Student: What surface does this minibinder cover on the blue (type 1) copper domain-containing protein from Geodermatophilaceae?

Target: MNGSPTRVRAAALAAAALLLAGCGGDDGGGGDSAPPVDPSLGTVTTGPDGVQEVTIETPDDYVFVPDSFEVAPGPVRLTVRSTAEQMVHNFRFTPGQGPAEIEEDIPLLEPGESATIEFEATTVGDYGFDCSFHLQLGQVGTMTVTG

Starting binder: SPGDFTPEELQIILDFLAQAPRLAREPGPPSEQIRERPRRIAEILERHARRAPSLRVRQDLRSIAALARYVARRTSNPEVRGFFEDVLRIVEAQ

The predicted pose of the binder on its target:
């Protein structure tokens, strides 16, 4: 294996890369109250094409909102929307934590970015998902395919 | 499976990814442990990119490449830019 480049003094570089993670007063609304949770998040709506559409969010915190949702077997169009101002996120179905693998993923969500993946959810069961940047910090969730 | 990270490798990758958001507020000199990790990450990724990588390895390669590209475009620090450009080169050469 080629030796590491001399630039792998990445502690400074890793710190600088990670400075994009949000901190501080990210919600400017009134200070004392949280904004209302959008009740449509995690709600599945099946369109005329038979595709199950669902949206979840991820803010400047190590969470998905909601962190669980249910679909029936069939095609799914999942939108993940970042409401973060500073933090980067991603989304993937956690390998080995489901009855089948779902390979479609979102490698990076920049602050404020939305992305959509389309996949088949055929095997009934619970599918773990995570943000791989924040998995060890507890940013996980579950999609349940109901039979 | 031969395409997966070993348990030690996975722990190194997960530790790096988990520390990412927490390092944003540390302006002082980075610790030696933090400075060593990107080299170890690069070595792990190069080894697995030469083999038929598992789904987890492919996902991590794509996410690390996307993160490296994002930071390199936005940083004003040439050492940070150079580091993430090197990571990107290693990952994309596979």
């Amino acid at each position: 294996m080629n030796g590491s480049p001399t630039r792998v003094r990445a502690a400074a570089l890793a710190a600088a890369a990670l400075l994009l993670a949000g901190c501080g007063g990210d919600d400017g609304g009134g200070g004392d109250s949280a904004p209302p949770v959008d009740p449509s998040l995690g709600t599945v709506t099946t369109g005329p094409d038979g595709v199950q559409e669902v949206t979840i969010e991820t803010p400047d915190d190590y969470v998905f909102v909601p962190d669980s949702f249910e679909v029936a077997p069939g095609p799914v169009r999942l939108t993940v929307r970042s409401t973060a101002e500073q933090m980067v996120h991603n989304f993937r179905f956690t390998p080995g934590q489901g009855p089948a693998e779902i390979e479609e993923d979102i490698p990076l969500l920049e602050p404020g970015e939305s992305a959509t993946i389309e996949f088949e959810a055929t095997t009934v069961g619970d599918y773990g998902f995570d943000c791989s940047f924040h998995l060890q910090l507890g940013q996980v969730g579950t999609m349940t395919v109901t039979g | 499976s031969p395409g997966d990270f070993t348990p030690e490798e996975l722990q190194i990758i997960l530790d790096f990814l988990a520390q990412a958001p927490r390092l944003a507020r540390e302006p002082g000199p980075p610790s030696e442990q933090i400075r060593e990790r990107p080299r170890r990450i690069a070595e792990i990724l190069e080894r697995h990119a030469r083999r038929a990588p598992s789904l987890r390895v492919r996902q991590d390669l794509r996410s690390i490449a996307a993160l490296a590209r994002y930071v390199a475009r936005r940083t004003s620090n040439p050492e940070v830019r150079g580091f993430f450009e090197d990571v990107l080169r290693i990952v994309e050469a596979q």

Tutor: Mostly loops, with a hydrophobic patch around the target's V88, P107, L108 and F133, plus charged residues including R92, E103, D105 and E110. The binder's helix 3 makes most of the contacts, and helix 1 adds the rest. All structures and binding outcomes here are predicted, not measured.

Student: What impact do L17->F and A20->L have on binding strength?

Tutor: Predicted binding strength is about the same. In helix 1, L17 rests against the target's S132 and F133, while the bulkier F17 keeps only F133. Position 20 makes no consistent contact as alanine or leucine, so the added hydrophobic bulk seems to go unused. The binder shifts, and the starting design stays.

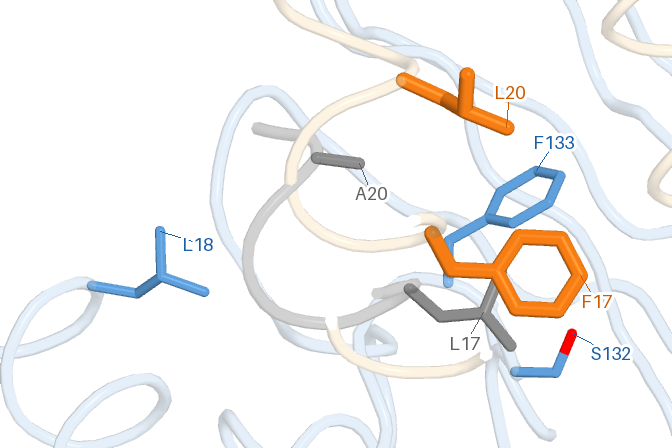
L17->F and A20->L near the target's S132 and F133, with old side chains gray, new ones orange and target residues blue. Dashes in these pictures mark polar contacts in a single prediction; the text goes by what most predictions agree on, which may be fewer bonds.

Student: How's binding affected by L14->Q and A18->M?

Tutor: Positively, in the prediction. Q14 lies against the target's Q136, as L14 does. A18 only grazes the target's F133, whereas M18 reaches its L137. The binder shifts, and its Q59 gains contact with the target's P95. Methionine's longer, flexible hydrophobic chain may help, though neither edit is tested alone. Both carry forward.

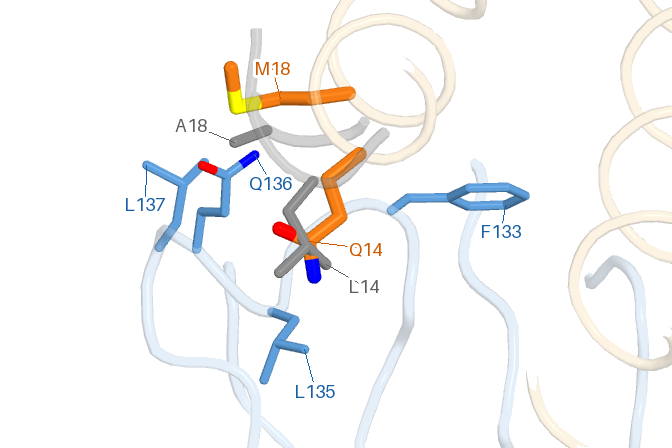
L14->Q and A18->M with the target's F133, L135, Q136 and L137.

Student: True or false: with R25->D and S63->E, binding is less tight than in the best design so far.

Tutor: True, it is predicted to be far less tight. R25 touches the target's Q86, and D25 does not. In helix 3, S63 hydrogen-bonds to the target's N90 and P107 backbone. E63 bonds to S132 instead and brings its negative charge near the target's D105, a likely repulsion. The binder's Q59 also loses the target's R92 and P95.

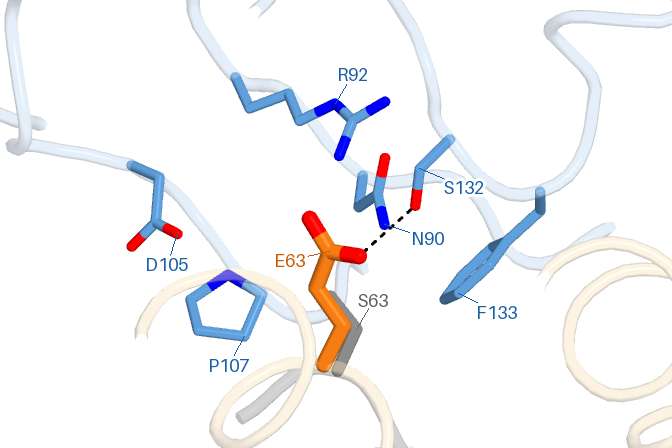
S63->E with the target's N90, D105, P107 and S132.

Student: Do R25->A and R73->W undermine what the best design so far does well?

Tutor: Yes, they badly undermine predicted binding. A25 gives up the contact with the target's Q86. R73 forms a salt bridge with the target's E110, while the uncharged W73 finds no lasting partner. The binder's Q59 loses contacts too. Removing either arginine could be responsible.

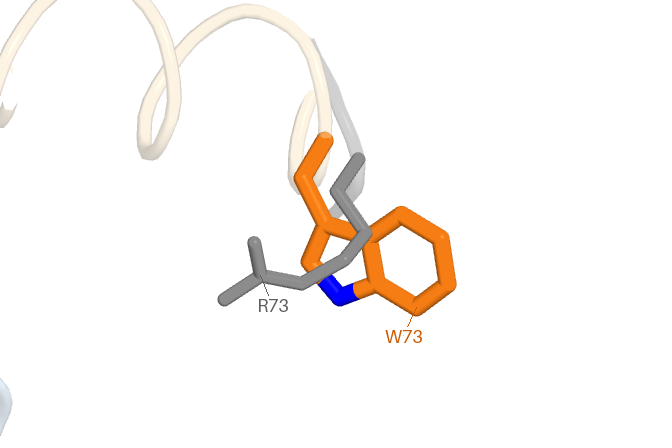
R73->W, with the old binder laid onto the new pose.

Student: Do L55->V and S63->N compromise recognition of the target?

Tutor: Yes, modelled recognition is severely compromised. L55 in helix 3 spans the target's P95, E101 and E103, but the shorter V55 reaches only E103. N63 keeps the hydrogen bond to the target's N90 and adds one to S132, yet loses the one to the P107 backbone. Leucine's reach, serine's compact fit or both may matter.

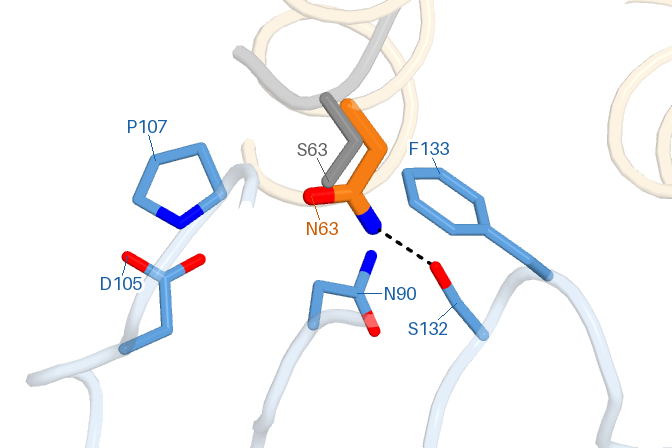
S63->N with the target's N90, P107 and S132.

Student: What impact do L17->Q and P21->I have?

Tutor: Computed binding strength decreases. Q17 keeps the target's F133 but loses S132. I21 retains proline's contact with the target's V88 and adds F133, while the binder's M18 loses the target's L137. A polar amide may suit this hydrophobic patch poorly, and replacing proline may alter helix 1.

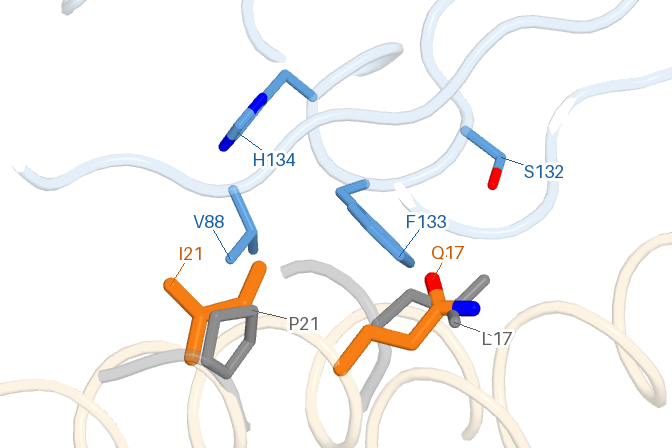
L17->Q and P21->I with the target's V88, S132, F133 and H134.

Student: How's binding affected by R56->E and Y70->R?

Tutor: Positively, according to the prediction. R56 hydrogen-bonds to the target's P95 backbone but sits near its positive R92. E56 gives up that bond, still touches P95 and removes the like-charge pairing. Y70 lies across the target's V88, L108, E110 and P111, while R70 keeps L108 and E110 and forms a salt bridge with the latter. Better charge matching plausibly outweighs the lost contacts, which include some at the binder's M18 and Q59. Both edits carry forward.

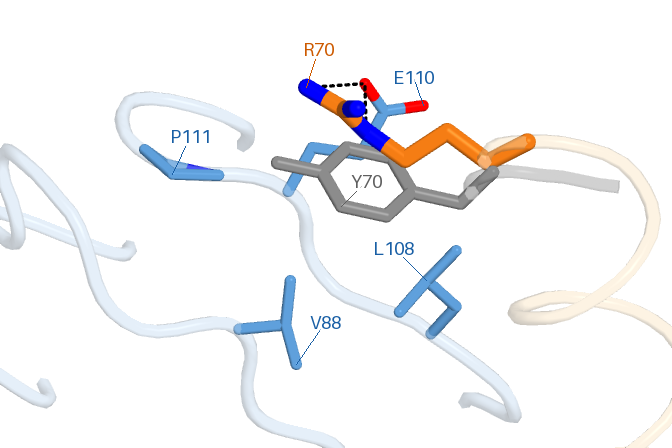
Y70->R with the target's V88, L108, E110 and P111.

Student: True or false: the variant with P7->D and A72->G binds less tightly than the best design so far.

Tutor: True, it is expected to bind far less tightly. Neither P7 nor A72 has a regular target contact, and the variant cannot be placed reliably, so contacts offer no explanation. Glycine might destabilize helix 3.

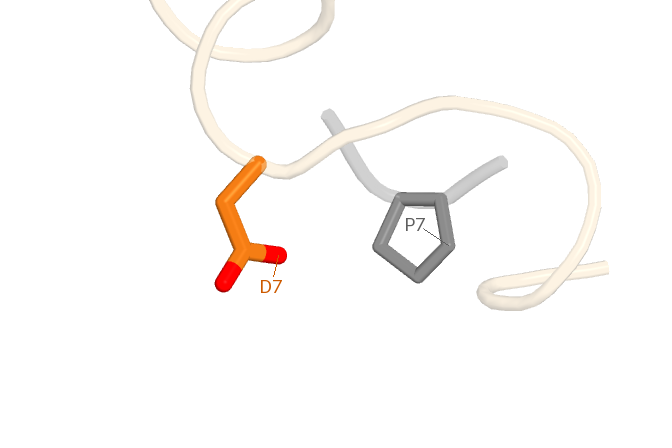
P7->D, with the variant laid onto the earlier design's pose.

Student: Does pairing P7->D with P53->R undermine the best design so far?

Tutor: Yes, predicted binding suffers greatly. Neither position engages the target consistently, before or after. Yet the binder moves, and its L17, M18 and P21 lose the target's S132, Q136 and F133, respectively. Prolines restrict the backbone, so these two, in helix 1 and a loop, may help position the interface indirectly.

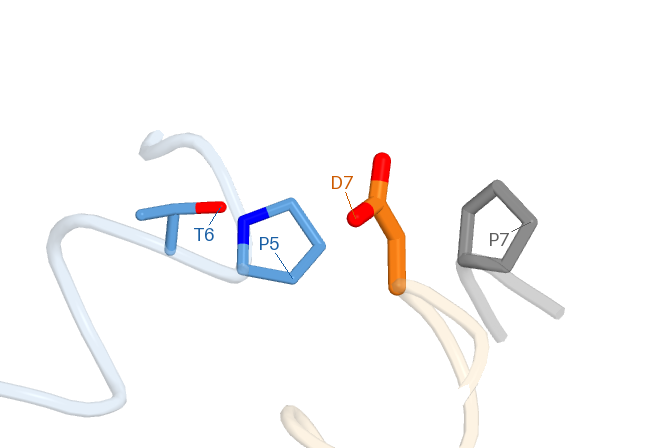
P7->D near the target's P5 and T6, with the old binder laid onto the new pose.

Student: Do P7->D and P21->E compromise recognition?

Tutor: Yes, predicted recognition is compromised. Position 7 still has no steady partner. Like P21, E21 touches the target's V88 and F133, and it adds hydrogen bonds to H134 and the V88 backbone. Elsewhere, the binder's E56 gains a salt bridge to the target's R92, while its R74 loses one to E110. These mixed changes don't clearly explain the decline.

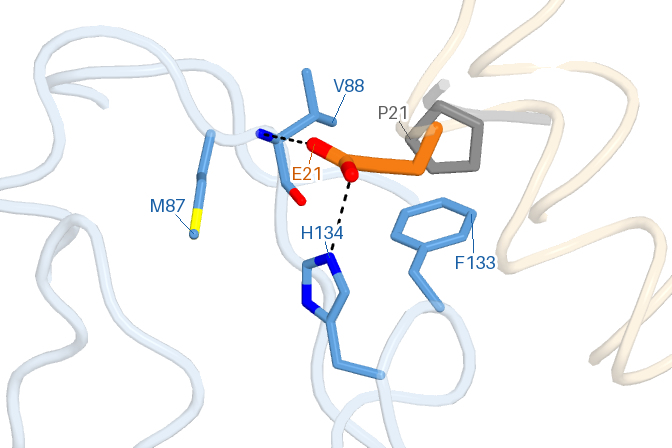
P21->E with the target's M87, V88, F133 and H134.

Student: What is the impact of P21->E with F83->L?

Tutor: Modelled binding strength decreases sharply. E21 hydrogen-bonds to the target's H134 but loses proline's contacts with V88 and F133. The binder shifts, and its L17 and R74 lose the target's S132 and E110, respectively. Position 83 in helix 4 has no stable target contact either way, so the smaller leucine may disturb the binder's own packing.

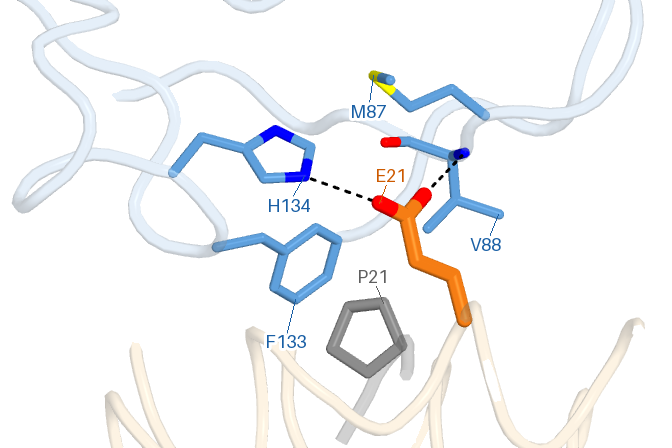
P21->E beside the target's M87, V88, F133 and H134.

Student: How's binding affected by E26->P and P53->R?

Tutor: Very negatively, in the prediction. E26 and P53 are loop residues with no persistent target contact, and the variant has no dependable placement to interpret. Adding a proline to one loop and removing one from another may change how the helices sit together.

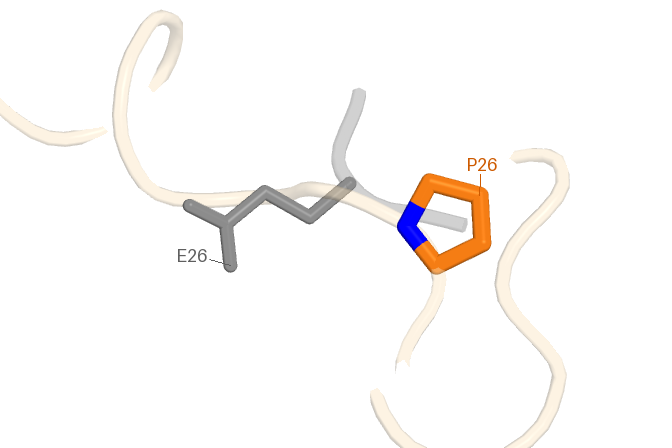
E26->P, with the variant laid onto the earlier design's pose.

Student: True or false: P7->D with E26->P makes binding less tight.

Tutor: True, computed binding is far weaker. Again, neither original residue holds the target, and the variant's position is too uncertain for reading contacts. Altered backbone shape is a possible cause, but neither edit appears alone.

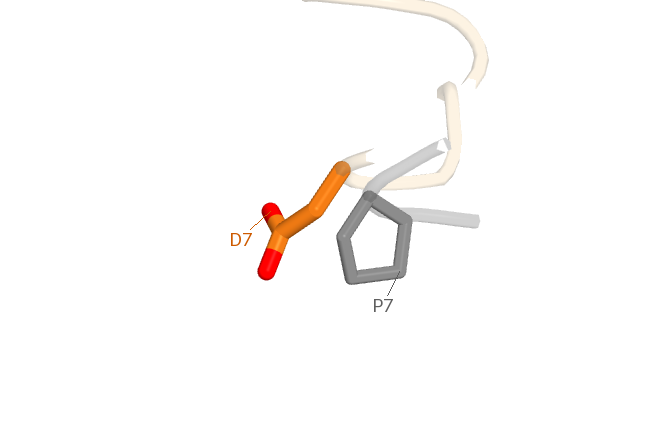
P7->D, with the variant overlaid on the earlier design's pose.

Student: Do P21->E and R70->Y undermine the best design so far?

Tutor: No, predicted binding roughly keeps pace. E21 retains the target's V88 and F133 and hydrogen-bonds to H134. Y70 trades the salt bridge with the target's E110 for renewed contact with V88 and P111, and helix 1 gains hydrogen bonds to the target's Q136. Gains and losses may cancel. Neither edit is kept.

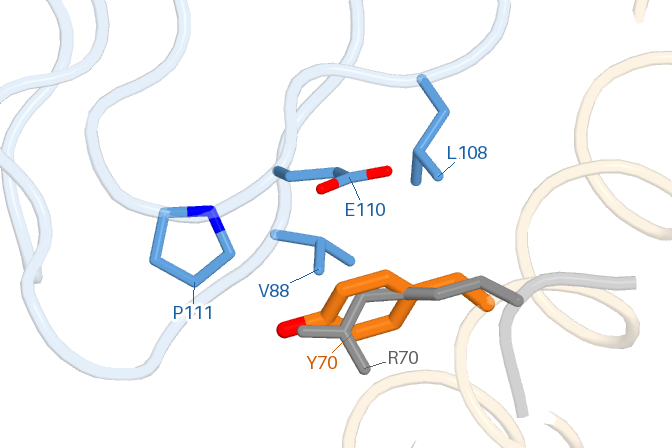
R70->Y with the target's V88, L108, E110 and P111.

Student: Do L55->Y and Q59->M compromise recognition?

Tutor: Yes, predicted recognition is much poorer. Y55 keeps leucine's contacts with the target's E101 and E103, adding P95 and a hydrogen bond to E101. M59 keeps glutamine's contact with the target's R92 and adds P95 and D105. However, the binder shifts, and its L17, M18 and P21 lose the target's S132, Q136 and F133, respectively. The gains on helix 3 may come at helix 1's expense.

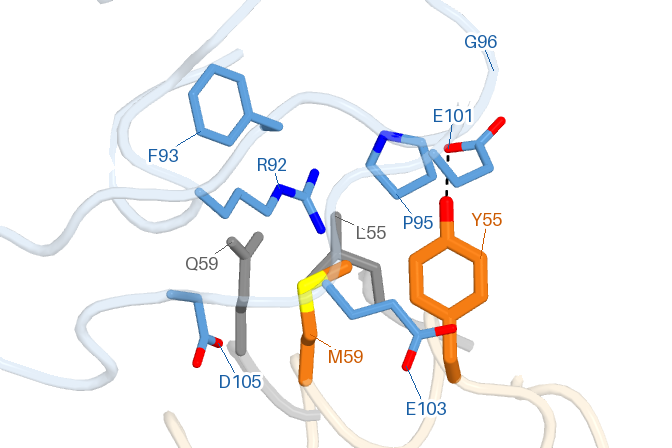
L55->Y and Q59->M near the target's R92, P95, E101, E103 and D105, with the old binder laid onto the new pose.

Student: Which design is best overall?

Tutor: The one carrying L14->Q, A18->M, R56->E and Y70->R. It is predicted to bind far better than the start, with a confidently modelled interface.

Final binder: SPGDFTPEELQIIQDFLMQAPRLAREPGPPSEQIRERPRRIAEILERHARRAPSLEVRQDLRSIAALARRVARRTSNPEVRGFFEDVLRIVEAQ

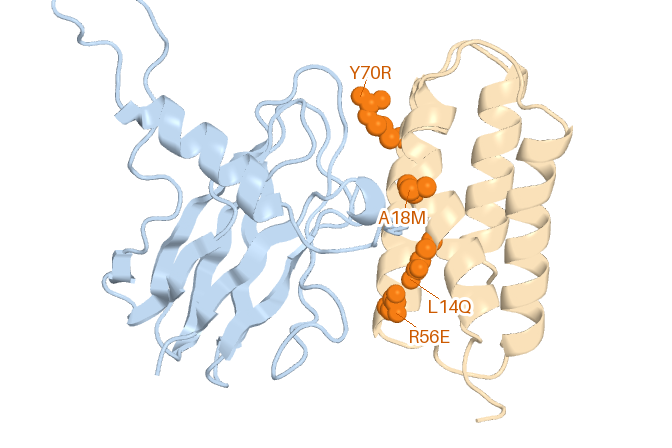
The final complex, with the target pale blue, the binder pale orange and side chains that differ from the start as orange spheres.

Student: So what does this target want from a binder?

Tutor: The predictions favor hydrophobic side chains on the patch: the binder's L17, P21 and L67 against the target's F133, P21 also against V88, and A66 against L108. Nearby, M18 reaches the target's Q136. They also favor matched charges along helix 3, where R58, D60 and R62 pair with the target's E103, R92 and D105, respectively, and R70 and R74 with its E110. Tyrosine at 70 also seems workable, at least alongside E21. Position 63 appears to suit a small hydrogen-bonding serine, and position 55 a mid-sized leucine.

They suggest avoiding like charges near the target's R92 and D105, and extra bulk that displaces helix 1. Designs that replace the binder's R25 or F83, or change proline or glycine content away from the interface, also fare worse. Because the edits come in pairs, each single-position preference remains an inference.